# Side-chain replacements in a nanobody against a RelE/ParE family toxin

This site on a Thermaceae type II toxin-antitoxin system RelE/ParE family toxin mixes leucines with lysines, arginines and glutamates, spread over strands, helices and loops. A binder has to cover the hydrocarbon without stranding the neighbouring charges away from water or a partner.

Target sequence: MAANYQVLLYEDAKGRSQIKSWLEELKQTNPSLYAKARWMLKELLPTIGPDLKEPWAKHIEGPVWELRHRSGIRIYYWRQEKTVFVAAAGEVKQRDKADRELIDYALRAYTELNSED

Starting nanobody: QLQLVESGGGLVQAGGSLRLSCTASGRPYYMGWFRQGPGKEREFVARILIILNKKYYADSVKGRFTISRDNAKNTLYLQMNSLKSEDTAVYYCAARTDLFDLYEDYYDSWGKGTRVTVSS

Predicted complex (target, then binder):
């Protein structure tokens, strides 16, 4: 099984990370949802990768996809390279509507990671 | 944890250059350089996200310092040009080996440091 995918958690140049801050908050306030989000990032996405489809994954805008769970967990990610995904933002939704602010954050994160320095 | 050994520090005149090296016992996700000047807190200098070769610099060193890595030798470099007296510090090599370390700026492996003194 050579082709497992690697999942990275996005940080900006100053080390700030919505996805990490969200995971830490979730770990403190809802450990069972934290365990599910962690499983989605450590097992689901790295194992199935680009073969994920609805209800688990949905294309949102540009390079950005949404990893989904029935618990309401939504994780915004993109494919950075053939074997690498980057997760940039996460939330637990109580409504169906995608969070424009988190989508925009993920789009800016993609641009920042792919910009020349 | 990785074992990290720095070298290349020394005394250099302002405007001069030095290249620091850090040899690692393994391959982490991030490697980076930090420094601590006299009477100051340790501060970030540069880091590299190894798998993507993505490099990050503190504003104070952009354009003057270049981080790079030789994967075959497991060695991280910091090329320091146009050195200033405020660059005087002990420089530390650091690494992150755990992808799901949620704390900002957490590095789980550190070298002992190499001293750089920039004279006027």
């Amino acid at each position: 099984m050579a082709a497992n995918y690697q999942v990275l958690l996005y940080e900006d140049a100053k080390g700030r990370s919505q996805i990490k801050s969200w995971l830490e908050e979730l770990k403190q306030t809802n450990p069972s949802l934290y365990a599910k989000a962690r499983w989605m990032l450590k097992e689901l996405l790295p194992t199935i990768g680009p073969d994920l489809k609805e209800p688990w994954a949905k294309h949102i805008e540009g390079p950005v996809w949404e990893l989904r769970h029935r618990s309401g967990i939504r994780i915004y990610y993109w494919r950075q390279e053939k074997t690498v995904f980057v997760a940039a933002a996460g939330e637990v939704k109580q409504r169906d509507k995608a969070d424009r602010e988190l989508i925009d954050y993920a789009l800016r994160a993609y641009t920042e990671l792919n910009s020349e320095d | 944890q990785l074992q990290l050994v720095e070298s290349g520090g020394g005394l250099v005149q302002a405007g001069g250059s030095l290249r620091l090296s850090c040899t690692a016992s393994g391959r982490p996700y991030y490697m980076g350089w930090f420094r601590q000047g006299p009477g100051k807190e340790r501060e970030f200098v540069a880091r590299i996200l190894i798998i993507l070769n993505k490099k990050y610099y503190a504003d104070s060193v952009k354009g003057r310092f270049t981080i790079s890595r030789d994967n075959a030798k497991n060695t991280l470099y910091l090329q320091m040009n146009s050195l200033k007296s405020e660059d005087t510090a002990v420089y530390y090599c650091a690494a992150r080996t755990d992808l799901f370390d949620l704390y900002e700026d957490y590095y789980d492996s550190w070298g002992k440091g190499t001293r750089v003194t920039v004279s006027s």

All structures and binding outcomes here were computed, and none was measured. Numbering is sequential along each chain and follows no antibody scheme. Each step made replacements in the nanobody's best design so far, called the parent.

## Step 1: F100D and L102I

Binder F100 lay against target L9, R38, L41 and K42, and binder L102 against target K20, L23 and E24. Under the two replacements, predicted binding was far worse. No reliable pose emerged. Putting a carboxylate beside leucines was probably costly, although this step alone could not separate the two changes.

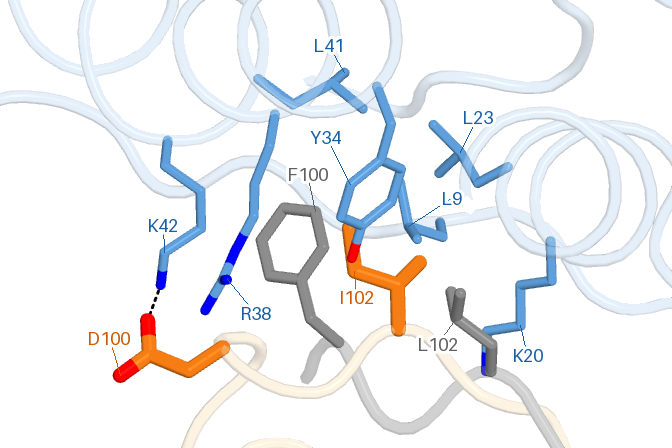
F100D and L102I (old side chains gray, new ones orange) with target L9, K20, L23, Y34, R38, L41 and K42 (blue). Here and below, any dashes link polar atoms that lie close in one sampled model; the text follows the consensus of the predictions, so the two can differ.

## Step 2: L102W

Tryptophan replaced the leucine resting on the target helix at K20, L23 and E24. Predicted affinity declined steeply from the parent's. The model could not place the nanobody with confidence, and the indole may have been too bulky.

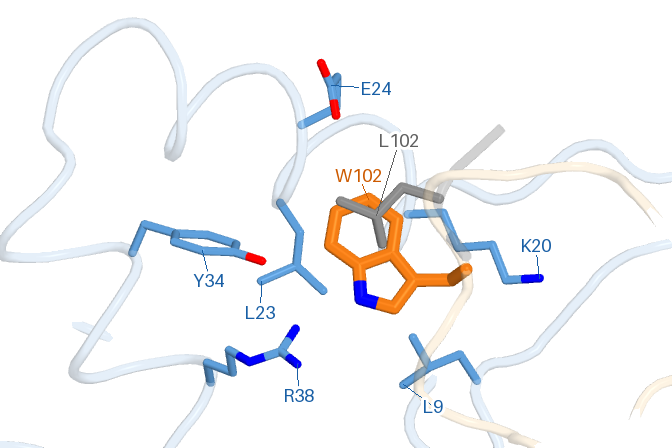
L102W with target L9, K20, L23, E24, Y34 and R38.

## Step 3: E104Q

Binder E104 touched G15 in a target loop. With glutamine there, modelled binding improved over the parent, and E104Q was carried forward. Q104 touched the same glycine, so the contacts did not explain the gain. Removing a negative charge near a loop bearing target E11 and D12 may have helped.

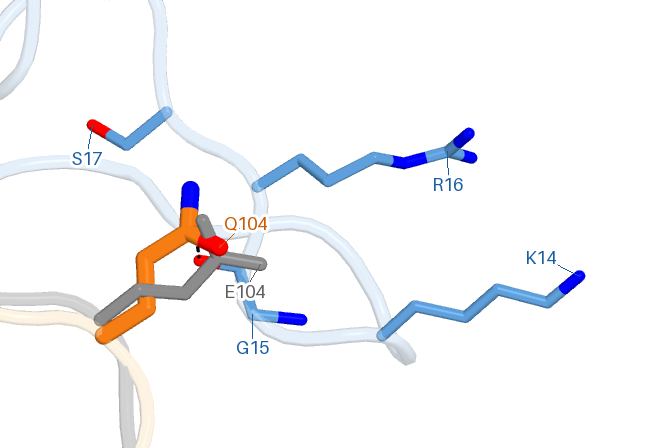
E104Q beside target K14, G15, R16 and S17.

## Step 4: R47F

Binder R47 hydrogen-bonded to the backbone of target D12. Its replacement by phenylalanine was predicted to reduce affinity sharply. No dependable pose remained, plausibly because a phenyl ring cannot donate that bond.

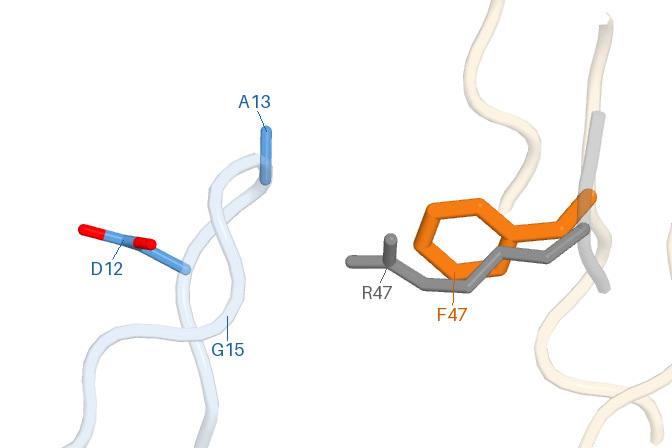
R47F beside target D12, A13 and G15.

## Step 5: I51F and R96Y

Binder I51 covered target strand residues L8 and V84, while binder R96 formed a salt bridge with target E11, close to the like charge of target K20. Under this pair, computed binding was much worse. The docking became uncertain, and either crowding at the strands or loss of the charge pair could have been responsible.

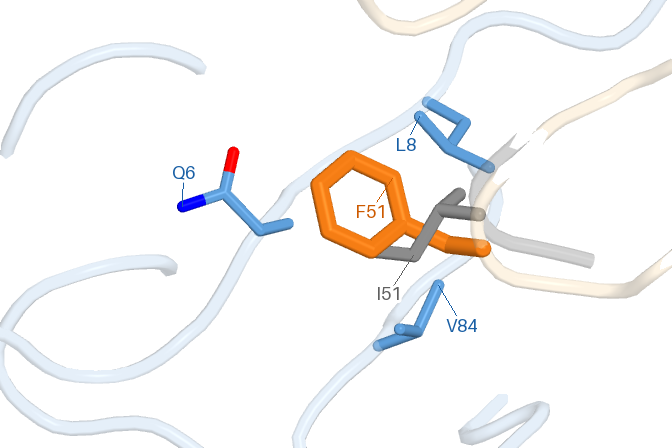
I51F with target Q6, L8 and V84.

## Step 6: L52T

Binder L52 sat among target L8, Q80, E81 and L113. With threonine, expected affinity fell far below the parent's. There was no trustworthy pose to inspect, but a shorter, more polar side chain probably could not span this patch of strands and helix.

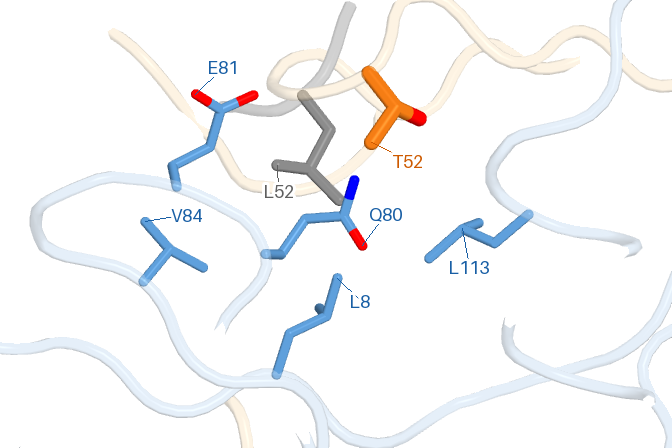
L52T among target L8, Q80, E81, V84 and L113.

## Step 7: L102I

This time the leucine against target K20, L23 and E24 became isoleucine with no accompanying change. Modelled binding improved, and L102I joined E104Q in the parent.

I102 kept target L23 and E24 and exchanged K20 for Y34. Binder Y103 gained target E24, while binder Q104 left target G15 to touch R16 and hydrogen-bond to the S17 backbone. Branching nearer the main chain apparently reseated the binder loop. The result also pointed to F100D as the likely problem in step 1.

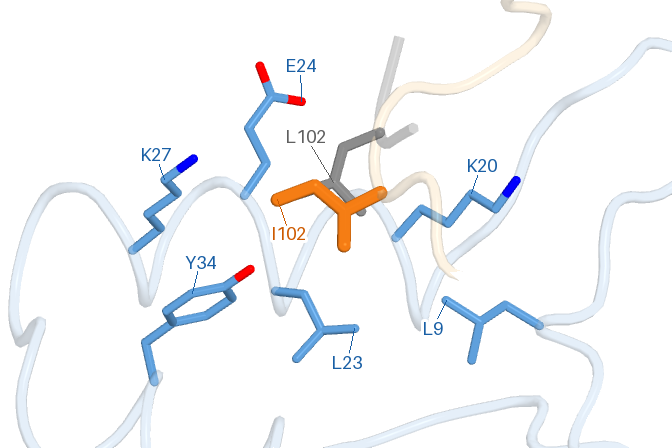
L102I with target L9, K20, L23, E24, K27 and Y34.

## Step 8: Y29S and R96W

Binder Y29 only grazed target Q6, whereas binder R96 paired with target E11. The replacements were predicted to be strongly affinity-reducing. No convincing complex formed in the model. As in step 5, the salt-bridging arginine was gone, which made it a suspect, though it was never replaced alone.

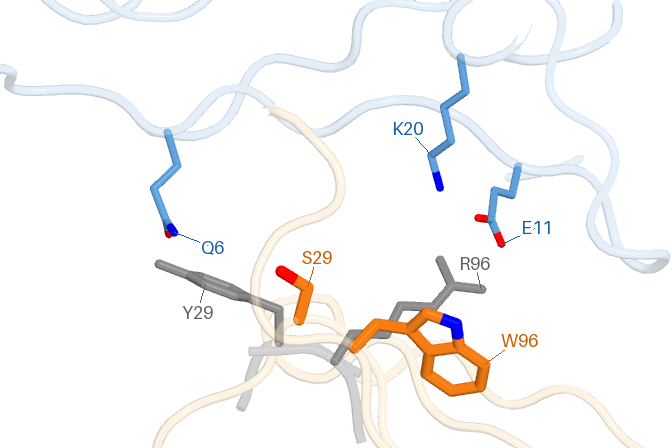
Y29S and R96W with target Q6, E11 and K20.

## Step 9: Y56M

Binder Y56 rested on target A13. Under Y56M, predicted binding was worse. Methionine still reached that alanine, and binder D105 gained target G15, so lost contacts were no explanation. A rigid ring may cover this loop better than a flexible chain.

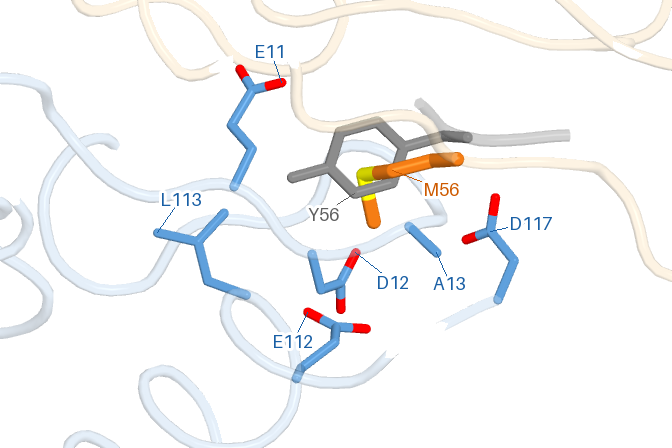
Y56M with target E11, D12, A13, E112, L113 and D117.

## Step 10: Y56H and F100Q

Binder Y56 met target A13, and binder F100 met target L9, R38, L41 and K42. Computed affinity for the double replacement dropped far below the parent's. The pose was unresolved. Glutamine would be a poor substitute against leucines and the aliphatic stems of basic residues, but the histidine may also have contributed.

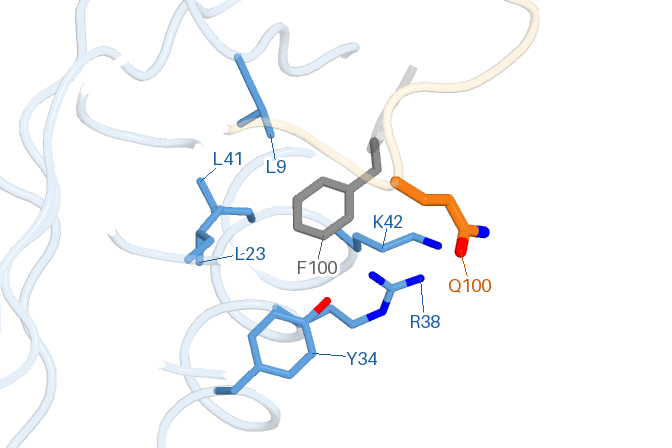
F100Q, with the variant laid onto the earlier design's pose, among target L9, L23, Y34, R38, L41 and K42.

## Step 11: P28A and D105G

Binder P28 had no persistent target contact, and binder D105 hydrogen-bonded through its backbone to target E11. With both replaced, modelled binding improved over the parent, and both were kept. A28 made no steady contact either, and G105 retained the backbone bond. Removing a carboxylate near target E11 could have eased repulsion, or either change could have relaxed a loop; neither could be credited alone.

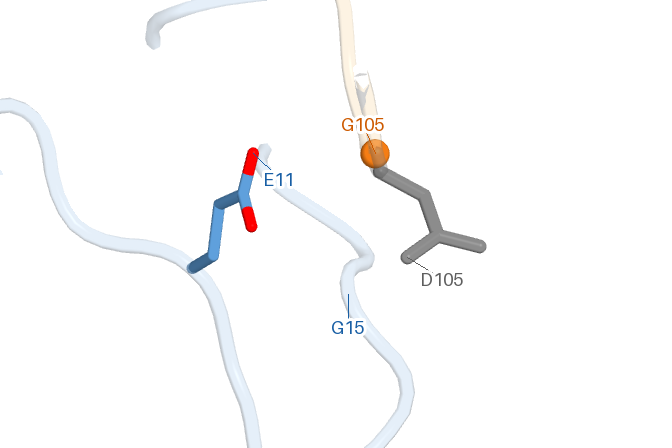
D105G beside target E11 and G15.

## Step 12: Y103E

Binder Y103 leaned on target E24. Glutamate there was predicted to reduce affinity. E103 merely brushed target E11 and K20. Binder I102 gained target K20, but binder L99 lost target Q6, and binder F100 lost target L23 and R38. Repulsion from target E24 may have shifted the loop.

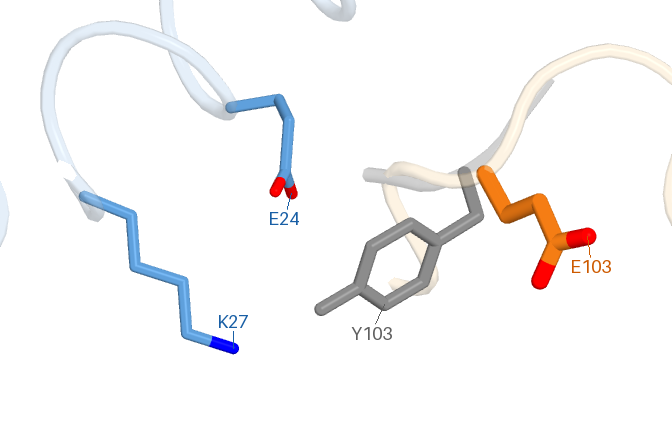
Y103E with target E24 and K27.

## Step 13: L49G

Binder L49 contacted target L8. Under L49G, predicted binding was essentially unaffected, and the parent stayed. Glycine made no lasting contact, while binder Y56 gained packing and a hydrogen bond with target E112. That may have compensated, and other binder residues still covered target L8.

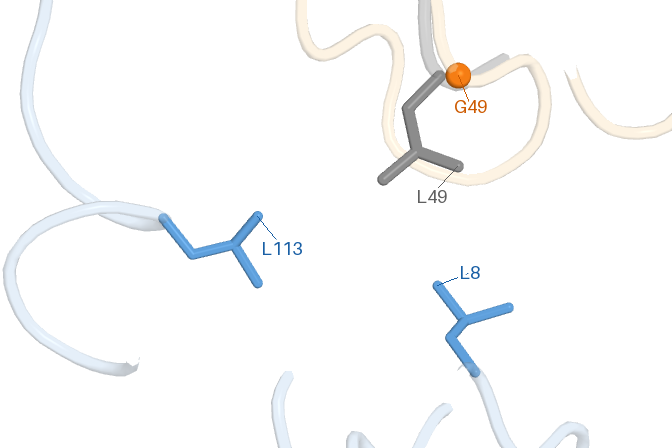
L49G with target L8 and L113.

## Step 14: L49V

The same leucine on target L8 was shortened to valine. Expected affinity showed no real departure from the parent's, so leucine was retained. V49 kept the contact, binder Y56 again engaged target E112, and binder I102 reached target K27. Side-chain size at binder position 49 seemed to matter little over this range.

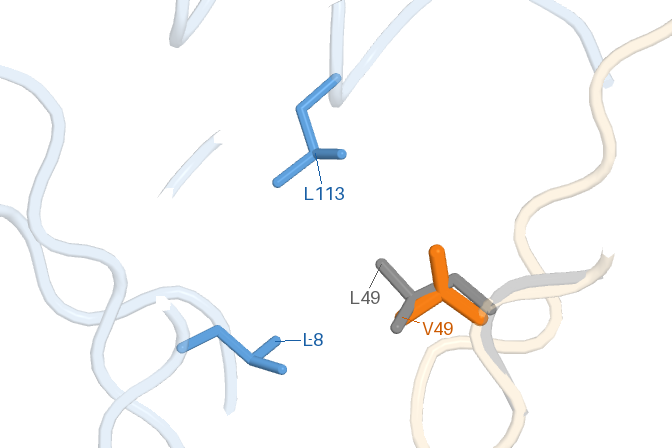
L49V with target L8 and L113.

## Step 15: I102M

Binder I102 fitted against target L23, E24 and Y34. With methionine, modelled binding deteriorated greatly. M102 only skimmed target L9, K20, L23 and E24, and binder G105 lost its backbone bond to target E11. Hydrophobicity without a compact, branched shape appeared insufficient.

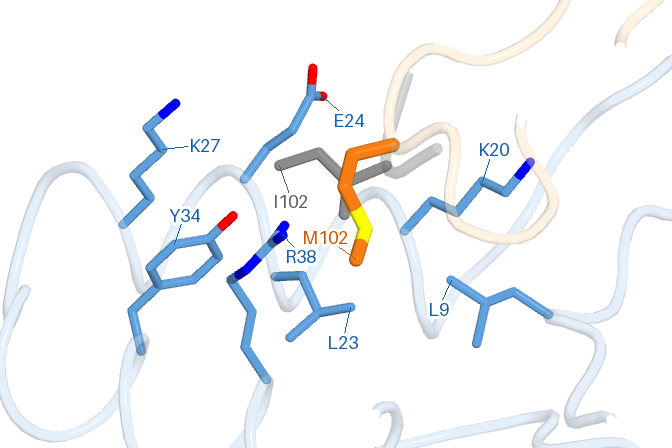
I102M with target L9, K20, L23, E24, K27, Y34 and R38.

## Step 16: R47Y and I102E

Binder R47 bonded to the backbone of target D12 and A13, and binder I102 touched target L23, E24 and Y34. Together the replacements were predicted to cut affinity severely.

Y47 kept only the A13 bond, and E102 traded its packing for a salt bridge with target K27. Binder L52 gained target V84, and binder L99 exchanged target Q6 for L9. Hydrogen bonds from binder K54 to target E112 and binder D101 to target K20 disappeared. The new charge pair apparently could not repay these losses, though the blame could not be divided.

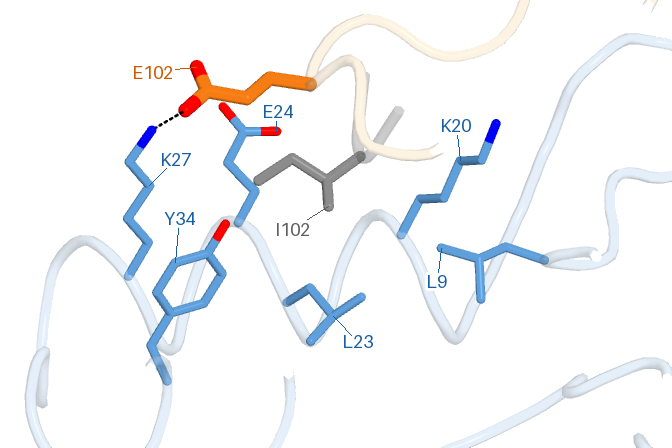
I102E with target L9, K20, L23, E24, K27 and Y34.

## Step 17: I102T

Threonine, also beta-branched, replaced the isoleucine on target L23, E24 and Y34. Under I102T, computed binding was far worse. T102 touched target K20 and L23 and hydrogen-bonded to E24, but no longer reached Y34, and binder G105 lost its bond to target E11. Branching seemingly needed enough nonpolar surface to go with it.

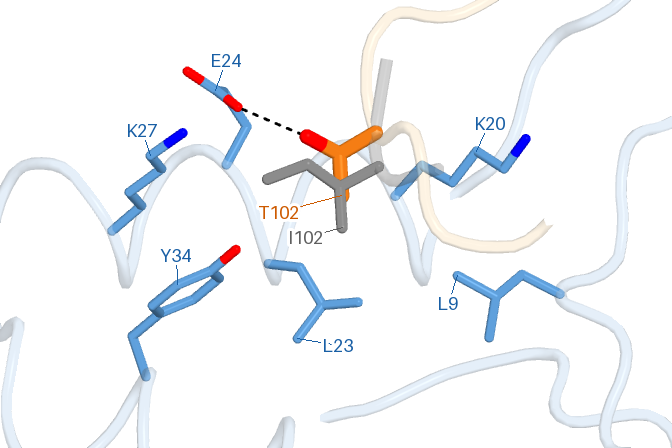
I102T with target L9, K20, L23, E24, K27 and Y34.

## Step 18: I102G

Glycine removed the side chain that met target L23, E24 and Y34. Predicted affinity declined from the parent's, though less than with methionine or threonine.

The backbones of binder G102 and L99 now bonded to target K20, binder Y29 reached target L8, and binder K62 formed a salt bridge with target D117. Binder L99, F100 and Y103 lost target Q6, R38 and E24, respectively. Glycine may have allowed a partly compensating rearrangement that an ill-fitting side chain did not.

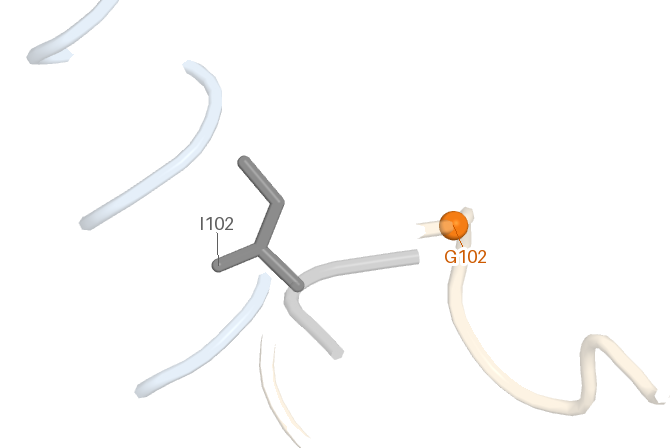
I102G, with the old binder laid onto the new pose and no target residue close enough to be drawn.

## The design with P28A, L102I, E104Q and D105G

The best design of the series came from step 11. It was predicted to bind far better than the start, with a confidently modelled interface.

Final sequence: QLQLVESGGGLVQAGGSLRLSCTASGRAYYMGWFRQGPGKEREFVARILIILNKKYYADSVKGRFTISRDNAKNTLYLQMNSLKSEDTAVYYCAARTDLFDIYQGYYDSWGKGTRVTVSS

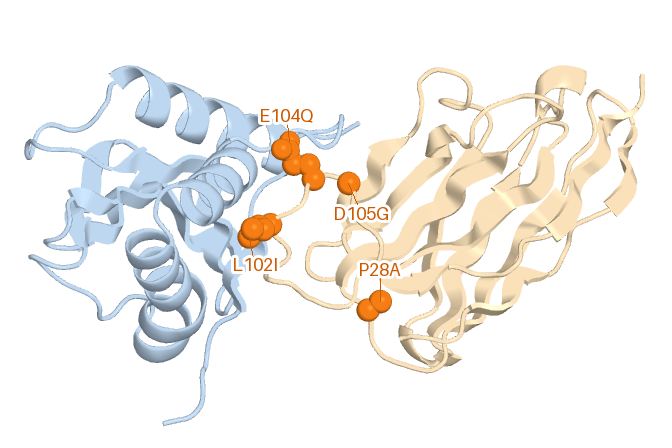
The whole final complex, with the target pale blue, the binder pale orange and the side chains that differ from the start as orange spheres.

## What this target wants from a binder

The predictions favored well-fitted hydrophobic side chains against the target helices: phenylalanine at binder position 100, isoleucine at 102 and tyrosine at 103. The case for F100 rested on its contacts and on paired replacements. At 102, leucine came second, while bulky, flexible or polar side chains fared worse than having none.

On the target strands, the models preferred leucine to threonine at binder position 52, whereas 49 tolerated shortening. Along target E11 to A13, they favored binder R47 as a donor to the backbone, Y56 as a ring over the alanine, and probably R96 as a salt-bridge partner.

The favored loop ended in neutral residues, with binder Q104 hydrogen-bonding to target S21 and the S17 backbone, and binder G105 (tested only with A28) bonding to target E11. Acidic side chains at binder positions 100 and 102 to 105 looked best avoided: every variant that added one lost predicted affinity, and both that removed one gained it, although several carried a second replacement.